# Substitutions in a nanobody against a short-chain dehydrogenase

The target was a short-chain dehydrogenase, possibly a single domain of it, and the site was a patch of loops bordered by helix and strand.

Target sequence: MAYIHEFGIVECIEKNKEYVSYEPEKYHCIGVDGDLFDELMSKDFGEKMNHLETFAHNTNRPYKSLAYFGITLIPPSSHKIFLNMVSEANDRYKSEELEELMKKIAEAIKEDRWLIHYGV

Starting nanobody sequence: EVQLVESGGGLVQPGGSLTLSCAASGSTFSLYDMAWYRQAPGKKRELVAGIDTDGIPFYMDSVKGRFTISRDNAKNSVYLQMNSLRAEDTAVYYCAAVRRTSSGYLELYWGQGTLVTVSS

This is the structural model for those sequences.
Amino acid sequence: MAYIHEFGIVECIEKNKEYVSYEPEKYHCIGVDGDLFDELMSKDFGEKMNHLETFAHNTNRPYKSLAYFGITLIPPSSHKIFLNMVSEANDRYKSEELEELMKKIAEAIKEDRWLIHYGV
Amino acid sequence: EVQLVESGGGLVQPGGSLTLSCAASGSTFSLYDMAWYRQAPGKKRELVAGIDTDGIPFYMDSVKGRFTISRDNAKNSVYLQMNSLRAEDTAVYYCAAVRRTSSGYLELYWGQGTLVTVSS
């Protein structure tokens, strides 16, 4: 219960900015229960996540997957893959939280914007 | 299973300094990302700083420039050097460790906390 993954949209991504503030309201974040997310990560979703291009804290620090401590930035180039991964997982889980995540990803695709993720 | 024990908390005047330590036992320390969180009375627990398995640190905006996180894998320890302390830094400070196992499951452990009081 104490662990929620939060995903939001960055209106205007700033290159060379260090993202180091906890501001989920600013990015209109939605939450996904930590236990649900751990369940996803224990399956093929987790293997695919390990290859998803992401960045830790700024657009110049490549990462892969999601950072559990700190902030992950997800570039538009990863969104279609990420959306597809969540959609496939939700065929099994039929979770309202994953549905909201899919809507958030789809919104980011439409607006050509970055996603921001807050871990534990 | 990982056990985390914080130490070094105490009473300090504004502008002062304090070093927190977190000793880990029970598993391979070098595999874990480490972080410090804090919780002031009546507030949510908040991330302060983290350090990944490669020793790359990050700092949340409220402490950047004043706090330094470091780790010593040989001693299974993580440290938080706190300088230029302010009254708003008063909190119980918690050490945390996280890793994803090869099967994708999250291992997340918390210490019991050490109190830091900044007051004249």

In the starting model, target F69 was surrounded by side chains from the binder's framework and all three of its variable loops (CDRs), while target Y68 lay against CDR3. All structures and binding effects described here were computed, not measured. Numbering runs sequentially along each chain and follows no antibody scheme. Each step made substitutions in the working design, the best binder up to that point.

## Step 1: R100Y

Binder R100, in CDR3, lay against target M41 and Y68 and hydrogen-bonded to S65 and Y68. The R100Y variant was predicted to bind less avidly than the starting design and was dropped. Tyrosine kept only the M41 contact, and binder L108 shifted from target F69 and V120 to Y68. The lost hydrogen bonds probably contributed.

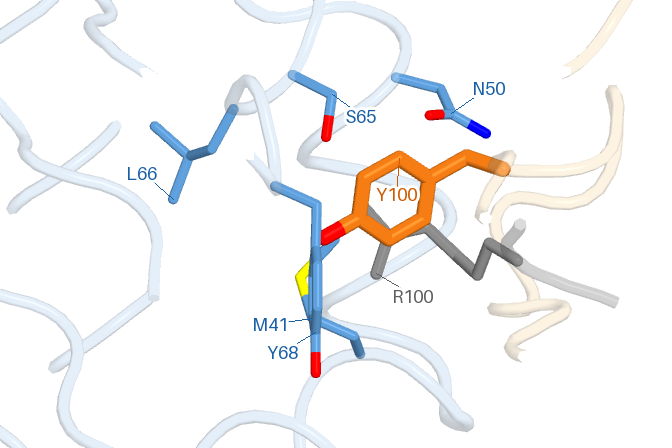
R100Y, with the old side chain gray, the new one orange, and target M41, S65 and Y68 blue. Dashes in these pictures mark polar contacts in a single prediction; the text counts only contacts that most of the models share.

## Step 2: A35V+R100S

Binder A35, in CDR1, touched target F69, while binder R100 reached target M41, S65 and Y68. In the model, A35V+R100S rendered the binder far less sticky toward the target. No reliable pose emerged, so crowding by valine could not be told apart from loss of the arginine.

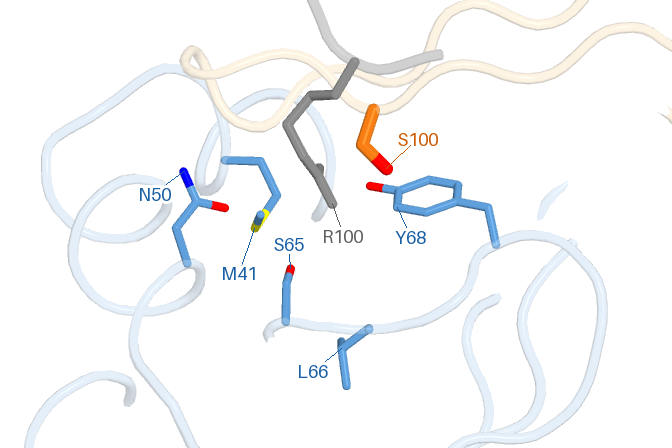
R100S laid onto the earlier pose, near target M41, S65 and Y68.

## Step 3: F58L

Binder F58, in CDR2, rested against target H57, F69 and G70. With F58L, engagement was predicted to be severely impaired, and the starting design stayed in place. The variant could not be positioned with confidence. Leucine is also hydrophobic, which suggested that the size or flat face of the ring mattered.

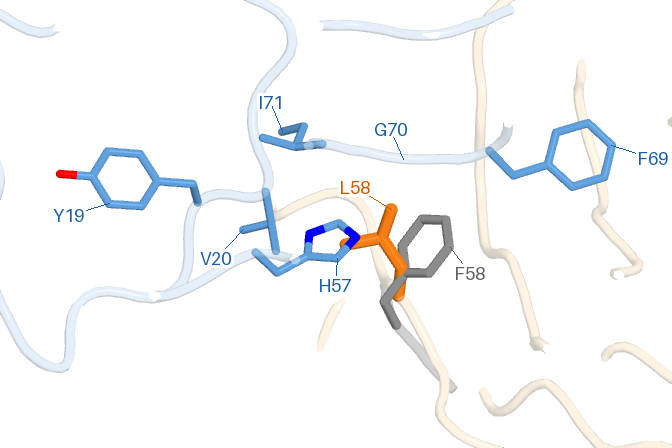
F58L laid onto the earlier pose, near target H57, F69 and G70.

## Step 4: V98S+S103R+L108F

In CDR3, V98 contacted target Y68 and F69, S103 grazed target S42, and L108 met target F69 and V120. Computed recognition was poorer in this variant. Serine kept only F69, arginine brushed the helix around target E47, and phenylalanine traded V120 for Y68. Binder M60 also left target V20 and S21. Looser hydrophobic packing was a plausible cause, though no substitution was isolated.

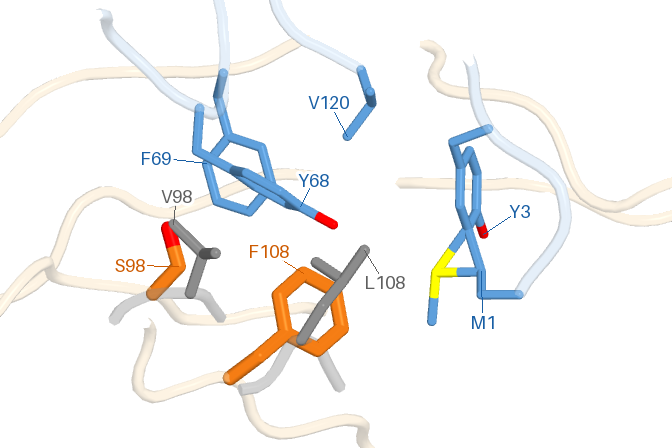
L108F and V98S with target Y68, F69 and V120.

## Step 5: R100Y+G104A+L106I

Alongside R100 and its hydrogen bonds, binder G104 skimmed target D38, M41 and S42, and binder L106 touched target D38 and Y68. These CDR3 substitutions were expected to leave the binder better able to bind, and the variant became the working design.

Y100 now lay against target Y68 and hydrogen-bonded to its backbone, A104 met the target helix at G46 and E47, and I106 contacted target M41 and Y68. In the framework, R45 gained target M1 and D61 gained a hydrogen bond to target S21. Since R100Y alone had been unfavorable, one or both of its partners probably helped the loop settle differently.

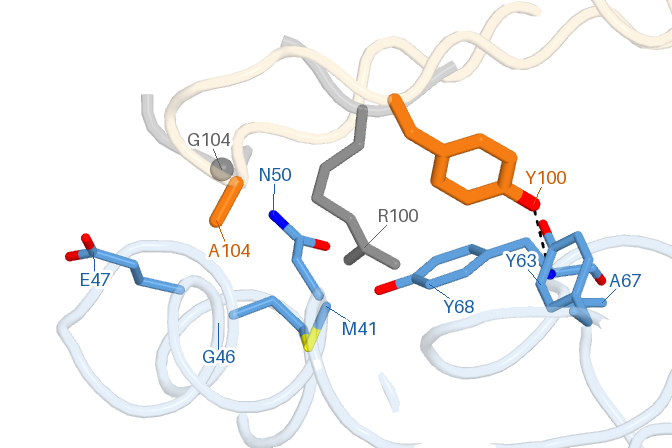
R100Y and G104A with target M41, G46, E47 and Y68.

## Step 6: A96L+Y100G

Binder A96, at the base of CDR3, touched target F69, and binder Y100 held target Y68. The variant was predicted to bind far less avidly than the working design. The pose shifted: L96 met target Y68, G100 only grazed target Y63, and binder Y37 and F58 lost target F69. A new salt bridge from binder D54 to target R61 did not compensate. Leucine may have crowded F69 out of place, while glycine may have loosened the loop.

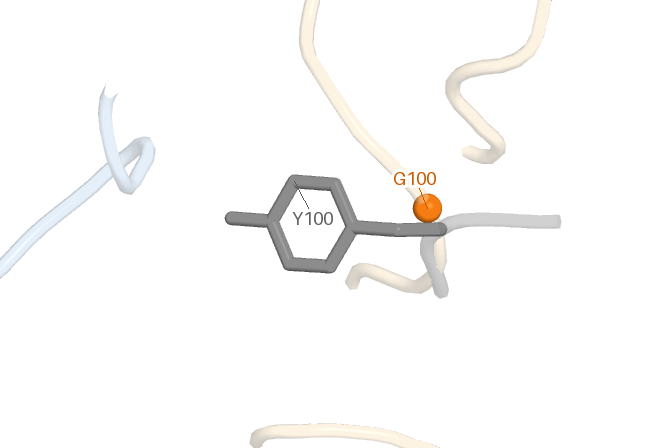
Y100G, with the old binder laid onto the new pose and no target residue close enough to draw.

## Step 7: E107K

Binder E107, in CDR3, had no lasting contact with the target. As modelled, E107K made the binder stickier, and it was carried forward. Lysine had no lasting contact either, so the contacts did not explain the gain. The charge reversal might have suited the acidic target at longer range.

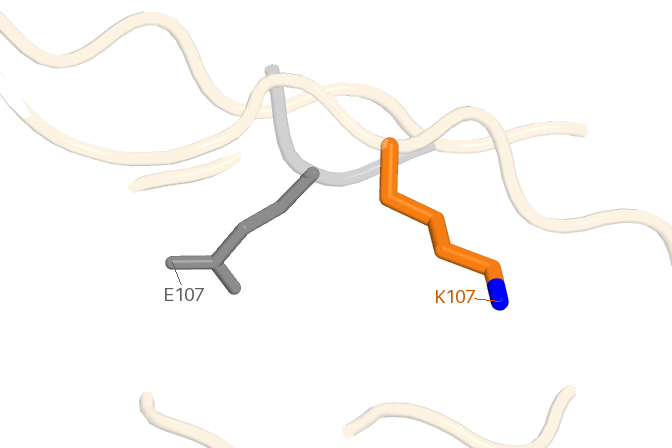
E107K, with no target residue close enough to draw.

## Step 8: F58L+Y105F+I106F

Binder F58 touched target H57, F69 and G70. In CDR3, Y105 touched target S42, and I106 touched target M41 and Y68. With these substitutions, predicted engagement was severely impaired. L58 kept only target H57 and F105 had no stable partner, although F106 added target D38. F58L had been harmful alone and was the likeliest cause.

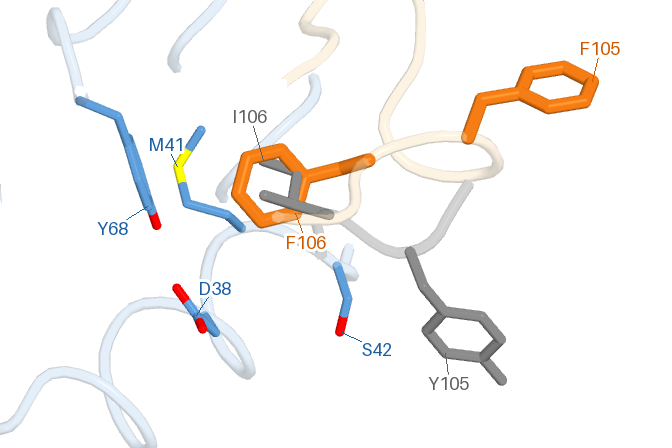
I106F and Y105F with target D38, M41, S42 and Y68.

## Step 9: F58E+Y100R

This pair replaced the binder ring lying against target H57, F69 and G70, and the tyrosine bonded to target Y68. Computed recognition was far poorer, with no dependable pose. Placing a carboxylate against F69 was probably costly, though the return of arginine was not tested separately.

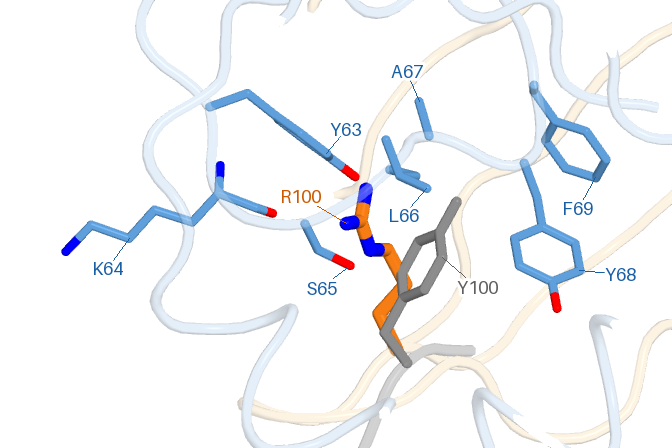
Y100R laid onto the earlier pose, near target Y63, S65 and Y68.

## Step 10: Y59I+T101Y

Binder Y59, in CDR2, only brushed target V20, as binder T101, in CDR3, did target N50. The pair was expected to leave the binder better able to bind, and both joined the working design. I59 still brushed V20, Y101 had no stable contact, and binder Y105 lost target S42. These contacts did not account for the improvement.

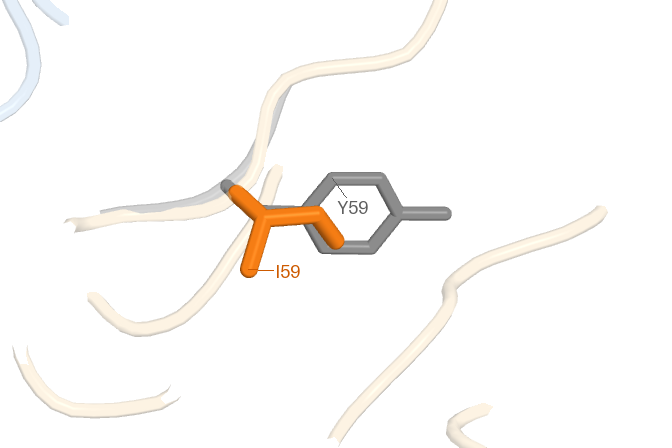
Y59I, with no target residue near enough to draw.

## Step 11: Y105D

Binder Y105 now only grazed target M41. The Y105D variant was predicted to bind about as well as the working design and was not adopted. Aspartate made no persistent contact. Tolerance of so different a side chain suggested that this position contributed little.

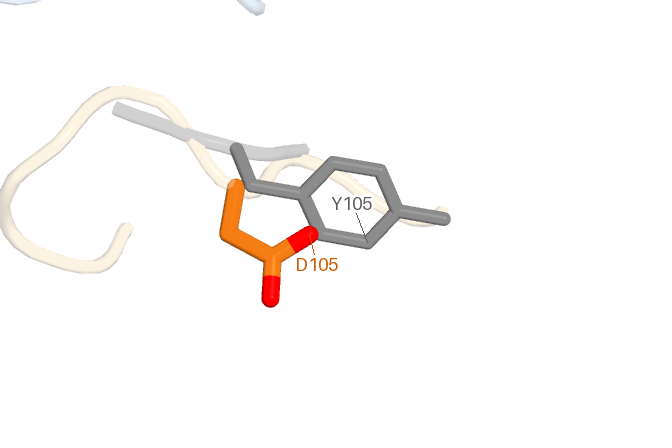
Y105D, with no target residue in drawing range.

## Step 12: D33S+P57Q

Binder D33, in CDR1, lay against target F69, and binder P57, in CDR2, skimmed target R61. In the model, D33S+P57Q rendered the binder less sticky. Serine still touched F69, glutamine had no stable partner, and binder L108 added target Y68. The contacts gave no clear reason, but losing proline's rigidity may have loosened CDR2.

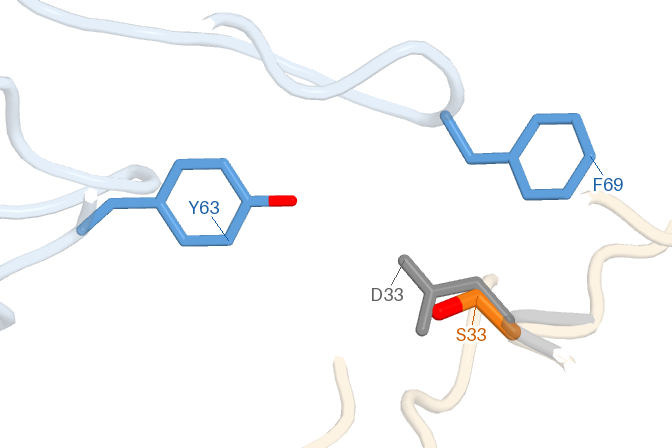
D33S with target Y63 and F69.

## Step 13: M34F+I56V+L108W

Binder M34, in CDR1, grazed target F69, and binder I56, in CDR2, rested on target R61. Binder L108 by now contacted target Y3, F69 and V120. With this set, engagement was predicted to be severely impaired. F34 stayed marginal, V56 lost R61, and W108 kept leucine's partners while adding target Y68. The lost R61 contact or strain from either larger ring could have outweighed that addition.

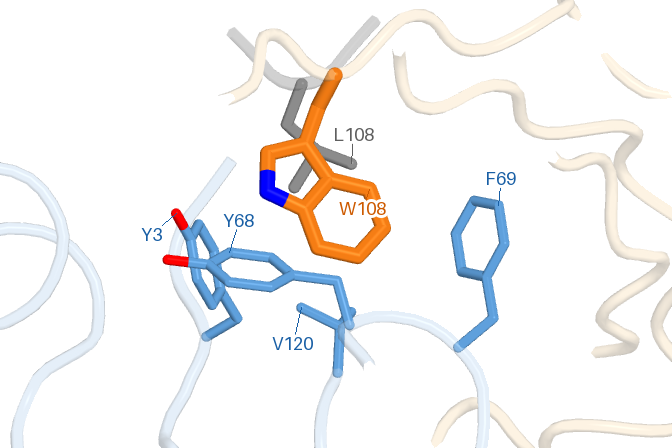
L108W with target Y3, Y68, F69 and V120.

## Step 14: L108R

Binder L108 sat among target Y3, F69 and V120. In the L108R variant, computed recognition was far poorer. No trustworthy pose was obtained, but a long, charged side chain probably fitted badly in this largely nonpolar patch.

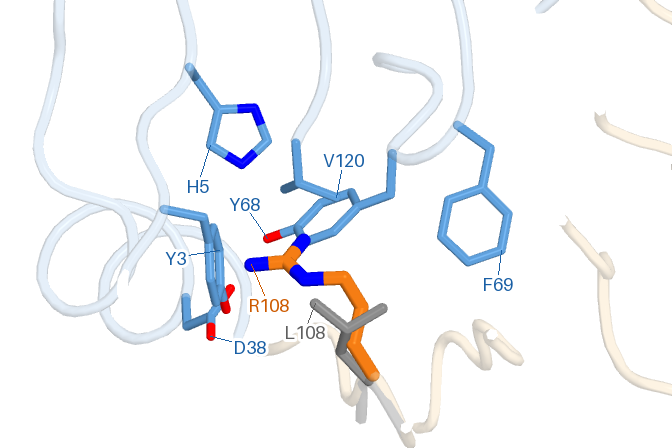
L108R laid onto the earlier pose, near target Y3, F69 and V120.

## Step 15: D33R+Y100F+L108D

Binder D33 and L108 both bordered target F69, and binder Y100 hydrogen-bonded to the backbone of target Y68. The variant was expected to be far less able to bind. It could not be placed reliably. Another charge at position 108 was a reasonable suspect after step 14, although the bulky arginine at 33 could also have interfered.

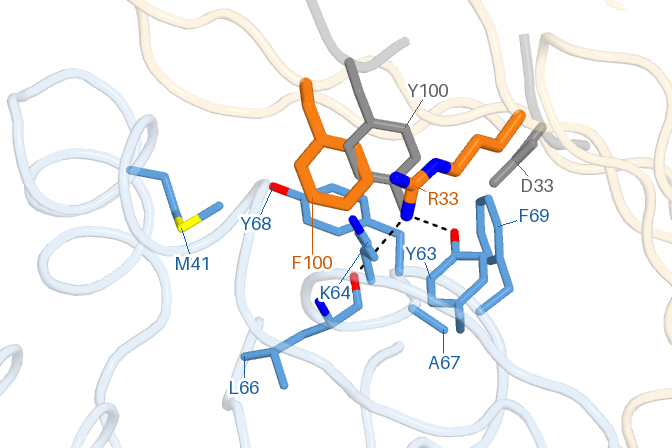
Y100F and D33R with target Y63, Y68 and F69.

## Step 16: D52E+F58V

In CDR2, D52 formed a salt bridge with target R61, and F58 covered target H57, F69 and G70. The variant was predicted to bind less avidly than the working design. Glutamate kept the salt bridge, whereas valine reached only H57, again pointing to the missing ring. The contacts did not explain why the loss was milder than with leucine.

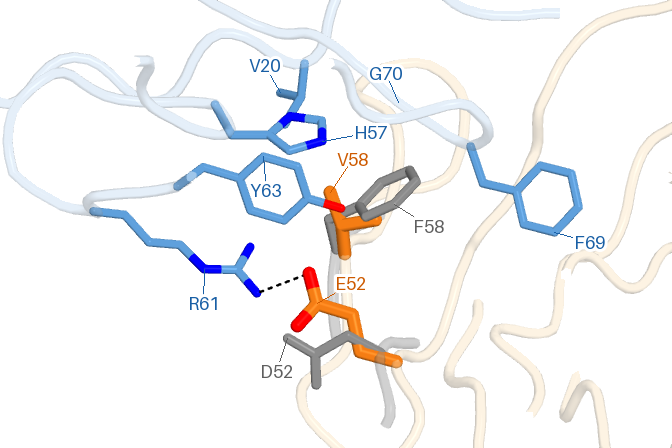
F58V and D52E with target H57, R61, F69 and G70.

## Step 17: F58Q

Binder F58, still against target H57, F69 and G70, was changed alone. As modelled, F58Q made the binder far less sticky. Glutamine hydrogen-bonded to H57 but gave up the ring's packing, and the polar bond was apparently a poor replacement for that buried surface.

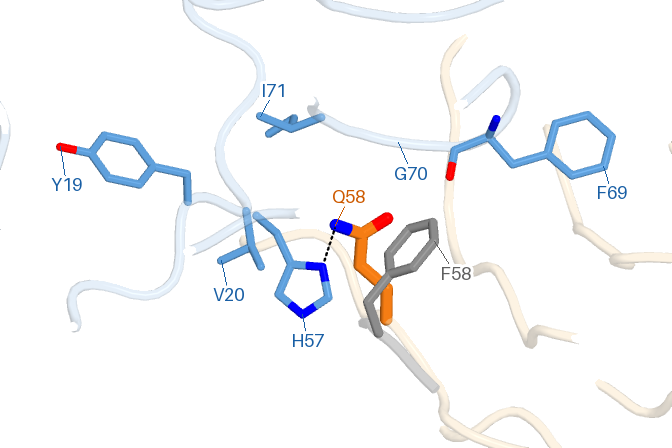
F58Q with target H57, F69 and G70.

## Step 18: Y100F

Binder Y100 lay against target Y68 and hydrogen-bonded to its backbone. With Y100F, predicted engagement was essentially preserved, and the working design kept its tyrosine. Phenylalanine retained the packing without the hydrogen bond, which implied that the bond added little.

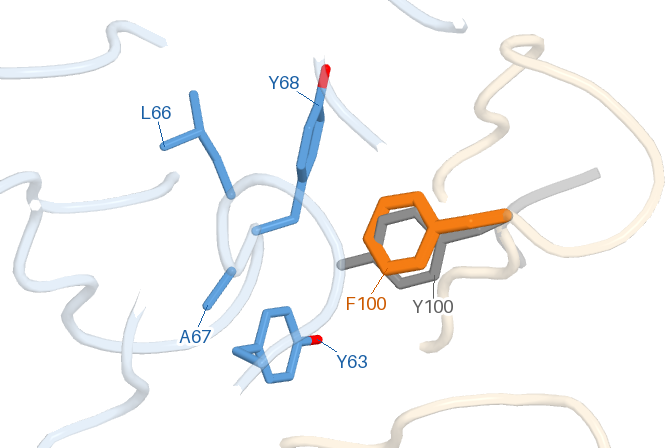
Y100F with target Y63, L66, A67 and Y68.

## Step 19: D33M+I56Y+Y100V

Binder D33, I56 and Y100 touched target F69, R61 and Y68, respectively. Computed recognition was about the same in this variant, and it was not adopted. M33 and Y56 kept their predecessors' partners, while V100 merely brushed target Y63. New contacts from binder Y101 to target K64 and from binder L108 to target Y68 may have offset the loss of the ring.

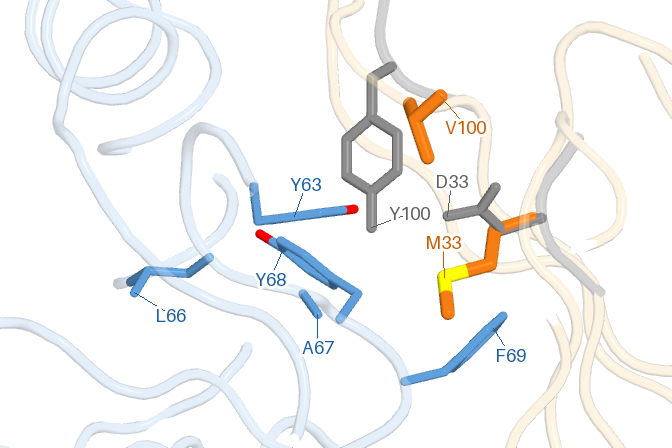
Y100V and D33M with target Y63, Y68 and F69.

## The final design and what the predictions favored

The best design was the one reached in step 10, carrying Y59I+R100Y+T101Y+G104A+L106I+E107K. It was predicted to bind far better than the start, and its interface was modelled with confidence.

Final sequence: EVQLVESGGGLVQPGGSLTLSCAASGSTFSLYDMAWYRQAPGKKRELVAGIDTDGIPFIMDSVKGRFTISRDNAKNSVYLQMNSLRAEDTAVYYCAAVRYYSSAYIKLYWGQGTLVTVSS

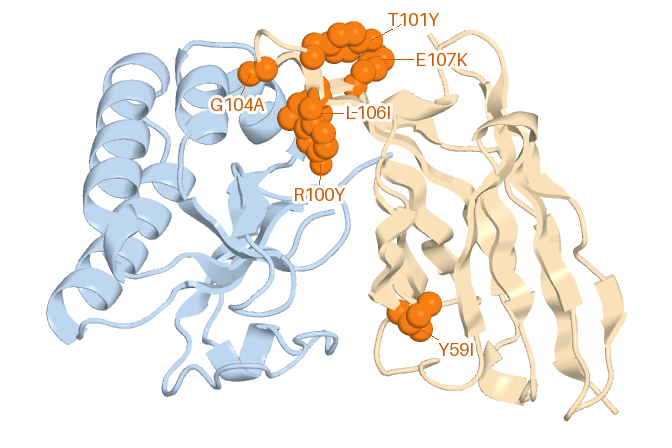
The final complex, with the target pale blue, the binder pale orange, and side chains that differ from the start as orange spheres.

The predictions favored a snug, mostly nonpolar enclosure for target F69, formed by binder D33, A35, Y37, F58, A96, V98 and L108. The clearest preference was for phenylalanine at 58, followed by leucine at 108. Small residues at 35 and 96 and valine at 98 also appeared preferable, though they were changed only in combinations.

Around that core, the favored CDR3 combined a ring at 100 against target Y68, alanine at 104 against target G46, and isoleucine at 106 against target M41 and Y68. Position 100 needed no hydroxyl and accepted valine in one combination. At the edges, an acidic residue at 52 and a bulky one at 56 met target R61, while binder M60 and D61, never varied, held target V20 and S21. Lysine at 107 and the I59 and Y101 pair were favored without a clear structural explanation, and position 105 tolerated aspartate.

The predictions argued against smaller or polar side chains at 58 and against charge at 108. More tentatively, they disfavored added bulk at 35, 96 or 108, even where it created new contacts.